# Substitutions in a minibinder against NifZ

The target is the nitrogen fixation protein NifZ from Gammaproteobacteria: MDVFNARFPTGSEVRVVRNVRNDGSFSGKEKGDLLIEAGETGIVRSSGYFLQNQVIYEVFFPERNRIIGVRDTEVIDASLEWIPCLFRSLDKAYLTLALKMKGEIIAVKGDIVEVQRVYRDLETGKLDYEIEVAGHLVKLDSRALREIEAEPETAASL

The starting design is a 63-residue minibinder: QRIRRFRIDLRMEKGNTYFFEFSGKTDEELLAQLREILRKYPFSGKDKRRLARQFFGSLEALQ

Predicted starting complex, target first:
Amino acid sequence: MDVFNARFPTGSEVRVVRNVRNDGSFSGKEKGDLLIEAGETGIVRSSGYFLQNQVIYEVFFPERNRIIGVRDTEVIDASLEWIPCLFRSLDKAYLTLALKMKGEIIAVKGDIVEVQRVYRDLETGKLDYEIEVAGHLVKLDSRALREIEAEPETAASL
Amino acid sequence: QRIRRFRIDLRMEKGNTYFFEFSGKTDEELLAQLREILRKYPFSGKDKRRLARQFFGSLEALQ
Repeated sequence: MDVFNARFPTGSEVRVVRNVRNDGSFSGKEKGDLLIEAGETGIVRSSGYFLQNQVIYEVFFPERNRIIGVRDTEVIDASLEWIPCLFRSLDKAYLTLALKMKGEIIAVKGDIVEVQRVYRDLETGKLDYEIEVAGHLVKLDSRALREIEAEPETAASL
Repeated sequence: QRIRRFRIDLRMEKGNTYFFEFSGKTDEELLAQLREILRKYPFSGKDKRRLARQFFGSLEALQ
């Protein structure tokens, strides 16, 4: 039983792109409990509408042995490369490349920047971060940022 | 509704092969059998995914 024009027919393998938590409707768990972790895969059982025009998939997650309703916006094709989201809004990260704007260098490799927004293309799985640099908002591929590795305190003489 | 039957041979990462037979009239009945197997056996996450893929592949082939 599938919704007409659903992205994922029955039998499709999908991956959740963010944590799915109990909204109170899943029995045996408390409200707010983690049901499915981002990056886990499942198999579409069916699709339906929620609130008349939001596509919901009924997905079987074999590792959890659970059947969970997930929104169309919460899943991507499982065959796509999985790019974990490492940063959220207000997180700090190192740049892995220099940035130029109209021929002028506005940031260099190793600069610390603050993430403003995260974007995921649900059709390709591509993950982009929007940062603010020199008063400009710049959207960068996820490979342009790396976690800030804490220097050992002894090595940093701090 | 017709009874659907199929068998899955699952080679474990550690060398043993398990045979699972499924028989039922509805997808719900067949899935309940899979879910009991997943509850009963201490599969790795990878083997759980492999079994589920074979299960749904077999189910599709019977439709």

All structures and binding effects here are predictions, not measurements, and may be mistaken.

The site on NifZ lies mostly on strands, with Pro62 and Glu63 in a loop. Target Ile43, Phe60 and Pro62 offer a nonpolar surface, accompanied by the charged Glu13, Arg45 and Glu63 and the polar Asn65. The binder meets this surface with two helices. The first presents Glu28, Leu31, Leu34, Arg35 and Leu38, and the second presents Lys48, Arg49, Ala52, Arg53 and Phe56. Each trial modifies the current lead, which is initially the starting design.

## Trial 1: glycine in place of Ala52

Binder Ala52, in the second helix, rests its methyl group against target Pro62. With glycine here, computed binding goes down, and alanine stays. The variant has no reliably predicted pose. Glycine removes the methyl group and tends to loosen helices, and either effect could account for the loss.

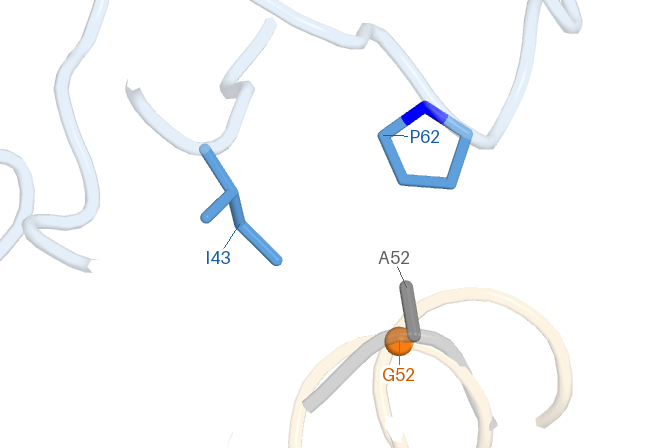
Glycine in place of Ala52, overlaid on the lead's pose near target Ile43 and Pro62, with the old residue gray, the new one orange and the target's residues blue. Only one of the repeated predictions is pictured each time, with dashes for its possible hydrogen bonds; only those that persist from model to model count as bonds in the text.

## Trial 2: tryptophan in place of Arg35

In the first helix, binder Arg35 lies against target Phe60 and Asn65 and hydrogen-bonds with the side chain and backbone of Asn65. The tryptophan variant underperforms badly in silico and is dropped. Its placement is uncertain, but a bulky, rigid indole probably cannot fit here while preserving those hydrogen bonds.

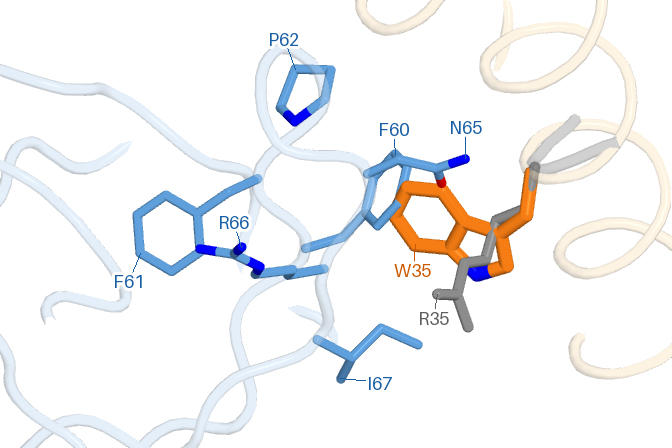
Tryptophan in place of Arg35, overlaid on the lead's pose, with target residues including Phe60, Asn65 and Ile67.

## Trial 3: tyrosine in place of Leu31

Binder Leu31, in the first helix, nestles against target Arg45 and Phe60. Computed binding goes down with tyrosine, so the current lead keeps leucine. No dependable pose emerges. The longer, flatter side chain and its hydroxyl may fit this spot less well than a compact hydrocarbon.

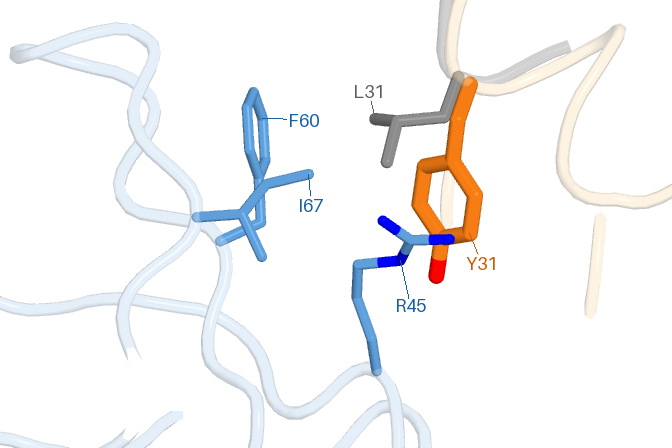
Tyrosine in place of Leu31, beside target Arg45, Phe60 and Ile67.

## Trial 4: serine in place of Arg39

Binder Arg39, in the first helix, only grazes target Asn65. The serine variant underperforms in silico and is set aside. It cannot be placed with confidence, and so faint an original contact hardly explains the result. Serine's weaker preference for helices is one possible cause.

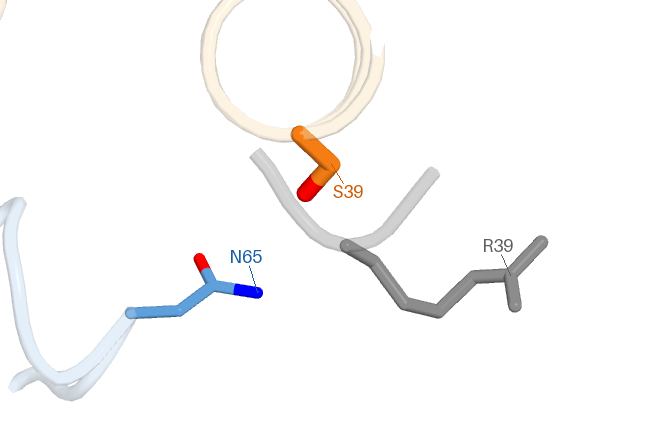
Serine in place of Arg39, near target Asn65.

## Trial 5: tyrosine in place of Arg49, methionine in place of Ala52

On the binder's second helix, Arg49 leans on target Glu63 and forms a salt bridge with it, while Ala52 touches target Pro62. With both replaced, computed binding goes down sharply, and neither substitution is kept. The new contacts are uncertain. Tyrosine lacks the charge for a salt bridge and methionine may crowd the target loop, but their effects cannot be separated.

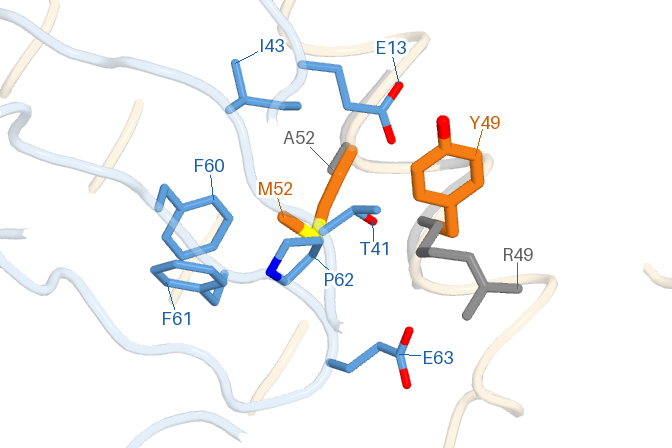
Tyrosine in place of Arg49 and methionine in place of Ala52, overlaid on the lead's pose, with target residues including Phe60, Pro62 and Glu63.

## Trial 6: glutamate in place of Leu31

This substitution puts a negative charge where binder Leu31 meets target Arg45 and Phe60. The variant underperforms in silico, and leucine remains. There is no trustworthy pose to inspect. Glutamate could in principle pair with Arg45, but it is a poor partner for the Phe60 ring. Together with the tyrosine result, this suggests a preference for a medium-sized nonpolar side chain.

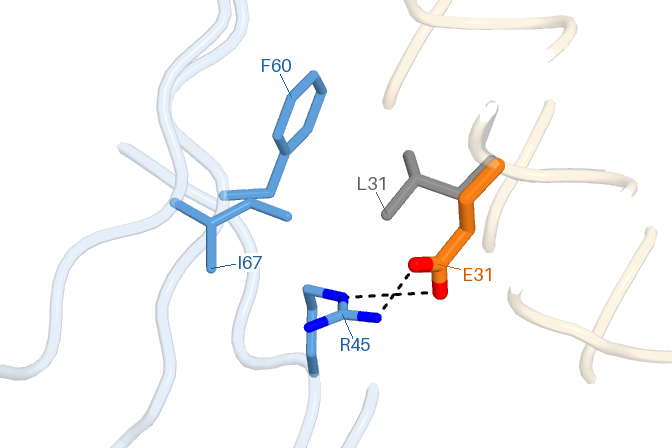
Glutamate in place of Leu31, beside target Arg45, Phe60 and Ile67.

## Trial 7: leucine in place of Arg35, arginine in place of Lys48, aspartate in place of Phe56

Binder Arg35 engages target Phe60 and Asn65. On the binder's second helix, Lys48 touches target Pro62 and Glu63, hydrogen-bonding to the latter's backbone, and Phe56 covers target Ile43, Arg45 and Phe60. Computed binding goes down steeply, and the set is discarded. Its bound arrangement is unresolved. Leucine has no side-chain hydrogen bonds to offer, and aspartate brings charge to a largely nonpolar patch. Both are plausible costs, though no substitution is isolated.

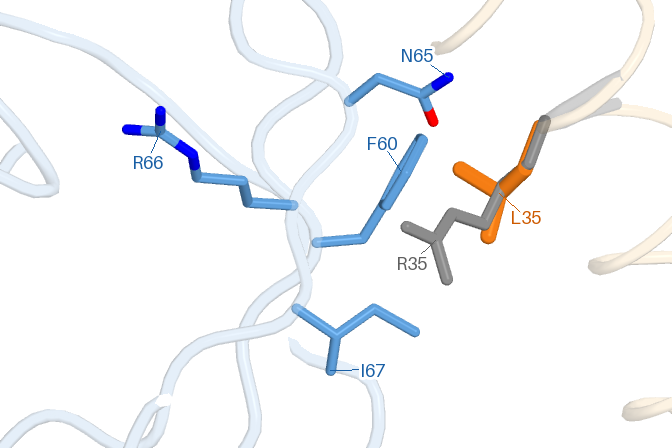
Leucine in place of Arg35, overlaid on the lead's pose near target Phe60, Asn65, Arg66 and Ile67.

## Trial 8: tyrosine in place of Leu31 and of Arg49, leucine in place of Phe56

Binder Leu31 and Phe56 both contact target Arg45 and Phe60, with Phe56 also reaching Ile43, while binder Arg49 pairs with target Glu63. In silico, the variant underperforms by a wide margin, leaving the current lead intact. It has no clear pose. Tyrosine at position 31 costs less on its own, so the lost salt bridge, the lost ring at position 56, or both probably add to the damage.

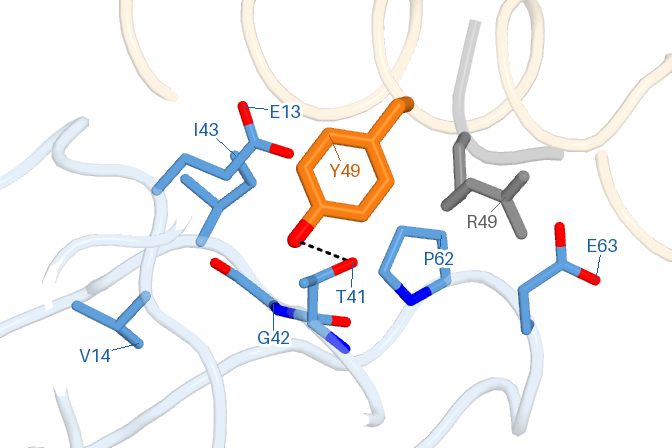
Tyrosine in place of Arg49, with target residues including Glu13, Thr41, Pro62 and Glu63.

## Trial 9: aspartate in place of Glu28, lysine in place of Glu60

Binder Glu28, in the first helix, forms a salt bridge with target Arg45. Binder Glu60, in the second, has no lasting target contact. Computed binding goes up, and both substitutions enter the current lead. Asp28 keeps the salt bridge, and Lys60 finds no steady partner. The shorter acid may hold the bridge with less flexibility, or the charge reversal may suit the target's acidic groups at a distance. The trial cannot tell these apart.

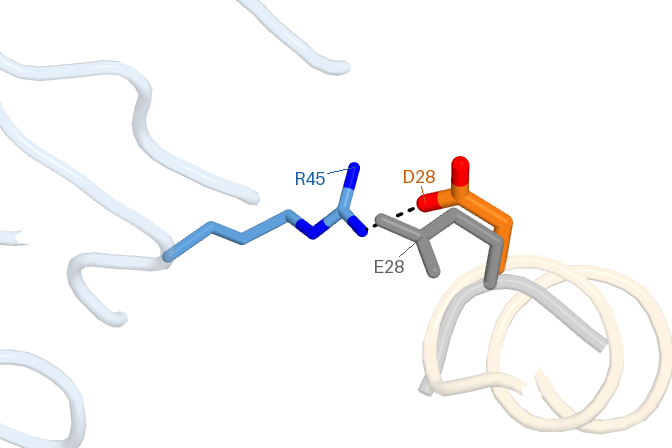
Aspartate in place of Glu28, beside target Arg45.

## Trial 10: isoleucine in place of Lys48, glutamate in place of Arg49, serine in place of Ala52

These binder residues face the target loop: Lys48 touches Pro62 and Glu63, Arg49 bridges to Glu63, and Ala52 sits on Pro62. The combination heavily underperforms in silico and is not carried forward. Its contacts cannot be read reliably. Glutamate would be expected to repel Glu63, and isoleucine and serine may suit the helix less well, but each one's share is unknown.

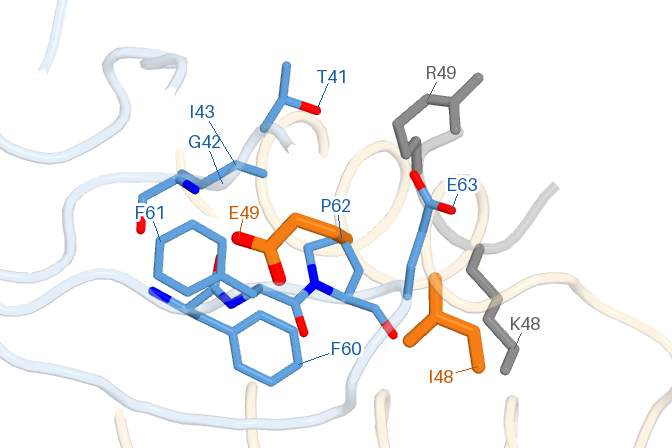
Glutamate in place of Arg49 and isoleucine in place of Lys48, overlaid on the lead's pose, with target residues including Thr41, Pro62 and Glu63.

## Trial 11: glutamine in place of Arg35

In the current lead, binder Arg35 still rests on target Phe60 and Asn65 and hydrogen-bonds with the latter. The glutamine variant outperforms it in silico and becomes the current lead. Gln35 preserves the packing and the hydrogen bonds, so the contacts alone do not explain the gain. A shorter, neutral amide may do the same job while giving up less freedom of movement. It is also slimmer than tryptophan and, unlike leucine, polar.

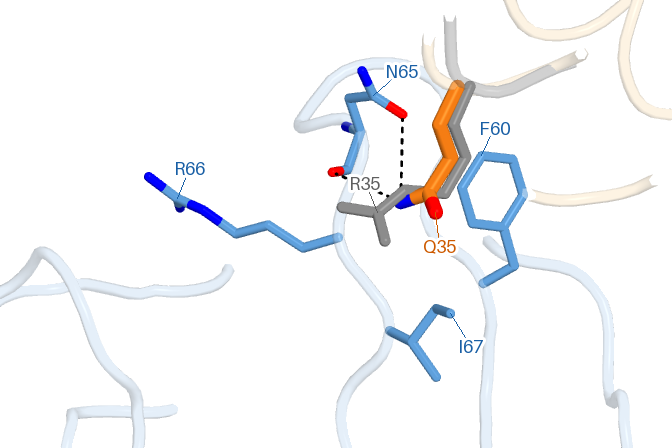
Glutamine in place of Arg35, beside target Phe60, Asn65, Arg66 and Ile67.

## Trial 12: lysine in place of Arg4

Binder Arg4 sits in the first strand and makes no consistent contact with NifZ. Computed binding is essentially unchanged with lysine, and arginine stays. Lys4 is likewise clear of the target, where exchanging one positive side chain for another probably matters little.

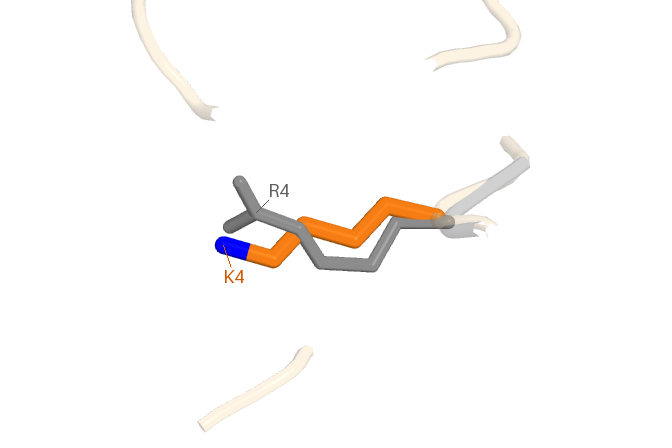
Lysine in place of Arg4, with no target residue near enough to draw.

## Trial 13: proline in place of Arg2, alanine in place of Arg50

Binder Arg2 lies in a loop and Arg50 in the second helix, and neither steadily touches the target. The variant comes out about level in silico and is not adopted. The new residues also lack stable target contacts. Binder Ala52 gains a contact with target Phe60, without evident benefit.

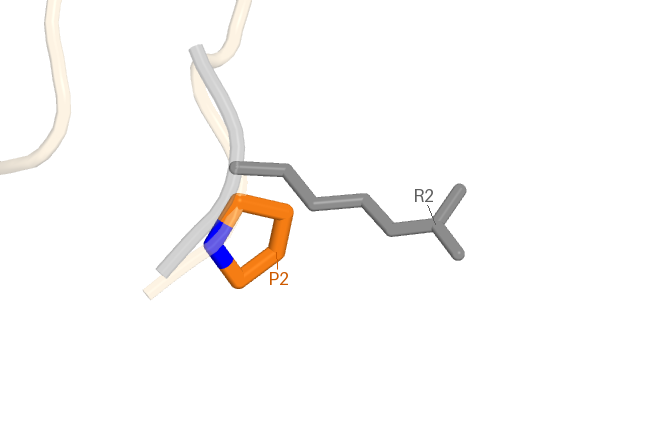
Proline in place of Arg2, with no target residue in drawing range.

## Trial 14: aspartate in place of Met12, arginine in place of Lys25, alanine in place of Ser58

In the binder, Met12 belongs to the first strand, Lys25 to a loop and Ser58 to the second helix. None keeps contact with NifZ. Computed binding goes up, and all three substitutions join the current lead. The new residues remain outside the interface, although binder Arg49 now also rests against target Pro62. The effect is probably indirect, perhaps through alanine steadying the helix, but no single substitution can be credited.

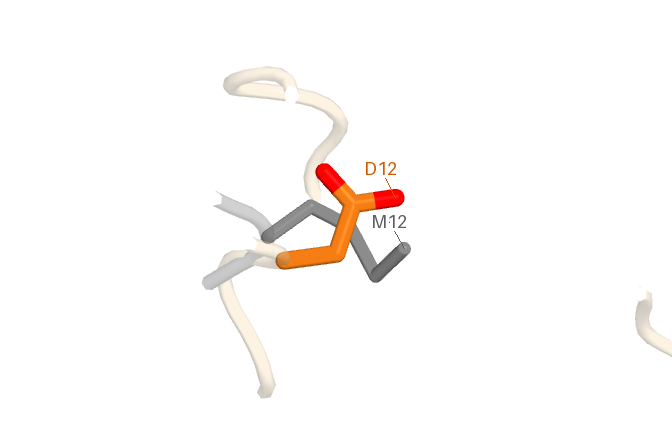
Aspartate in place of Met12, with no target residue close enough to show.

## Trial 15: proline in place of Arg2, lysine in place of Arg4

Both arginines lie near the binder's amino terminus, without lasting target contacts. Computed binding holds about steady, so the current lead stands. Neither replacement engages NifZ, consistent with the earlier trials at these positions.

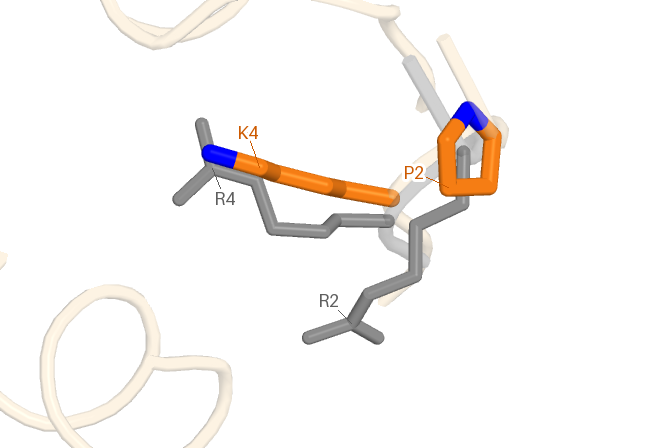
Proline in place of Arg2 and lysine in place of Arg4, with no target residue near enough to draw.

## Trial 16: asparagine in place of Gln1, lysine in place of Arg4, alanine in place of Arg50

Binder Gln1, in the terminal loop, has no steady partner on the target, and neither does Arg4 or Arg50. The variant roughly matches the current lead in silico and is not kept. The replacements form no persistent target contacts either, which probably explains the tolerance.

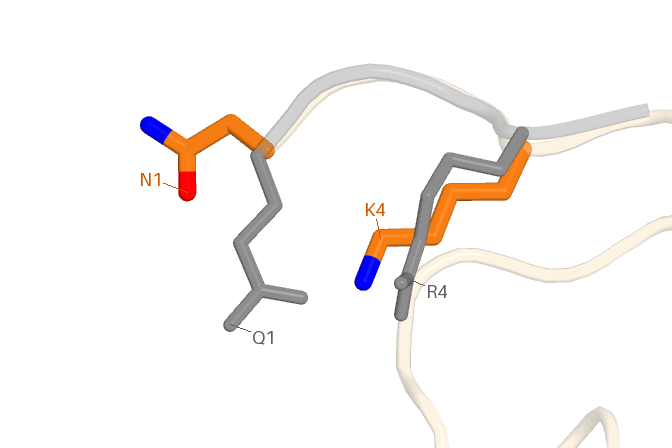
Asparagine in place of Gln1 and lysine in place of Arg4, with no target residue in drawing range.

## The resulting design

The best design overall is the one from trial 14: QRIRRFRIDLRDEKGNTYFFEFSGRTDDELLAQLQEILRKYPFSGKDKRRLARQFFGALKALQ

It carries Asp12, Arg25, Asp28, Gln35, Ala58 and Lys60. It far outperforms the starting design in silico, and its interface is predicted with confidence.

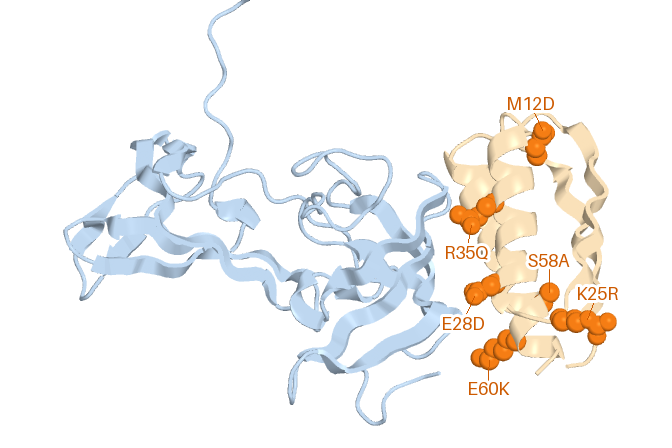
The final complex, with NifZ pale blue, the binder pale orange and the side chains that differ from the start as orange spheres.

## What NifZ wants from a binder

The predictions favor a nonpolar center around target Phe60, supplied by binder Leu31, Leu34, Leu38 and Phe56. In the final model, Leu31 also reaches target Ile67, and Phe56 covers target Ile43. Binder Leu38, Lys48, Arg49 and the small Ala52 lie against target Pro62.

Around that center, the models favor complementary polar groups: an acid at binder position 28 for target Arg45, and arginines at positions 49 and 53 for target Glu63 and Glu13, respectively. At position 35, glutamine is the best tested partner for target Asn65. The roles of binder Leu34 and Arg53 rest on modelled contacts alone, since neither is varied.

The predictions argue against tyrosine or glutamate at binder position 31, tryptophan at 35, serine at 39 and glycine at 52. Replacing binder Lys48, Arg49 or Phe56 also looks risky, though that evidence comes only from combined substitutions. The binder's amino terminus and position 50 tolerate the changes tried, with no clear gain in predicted binding.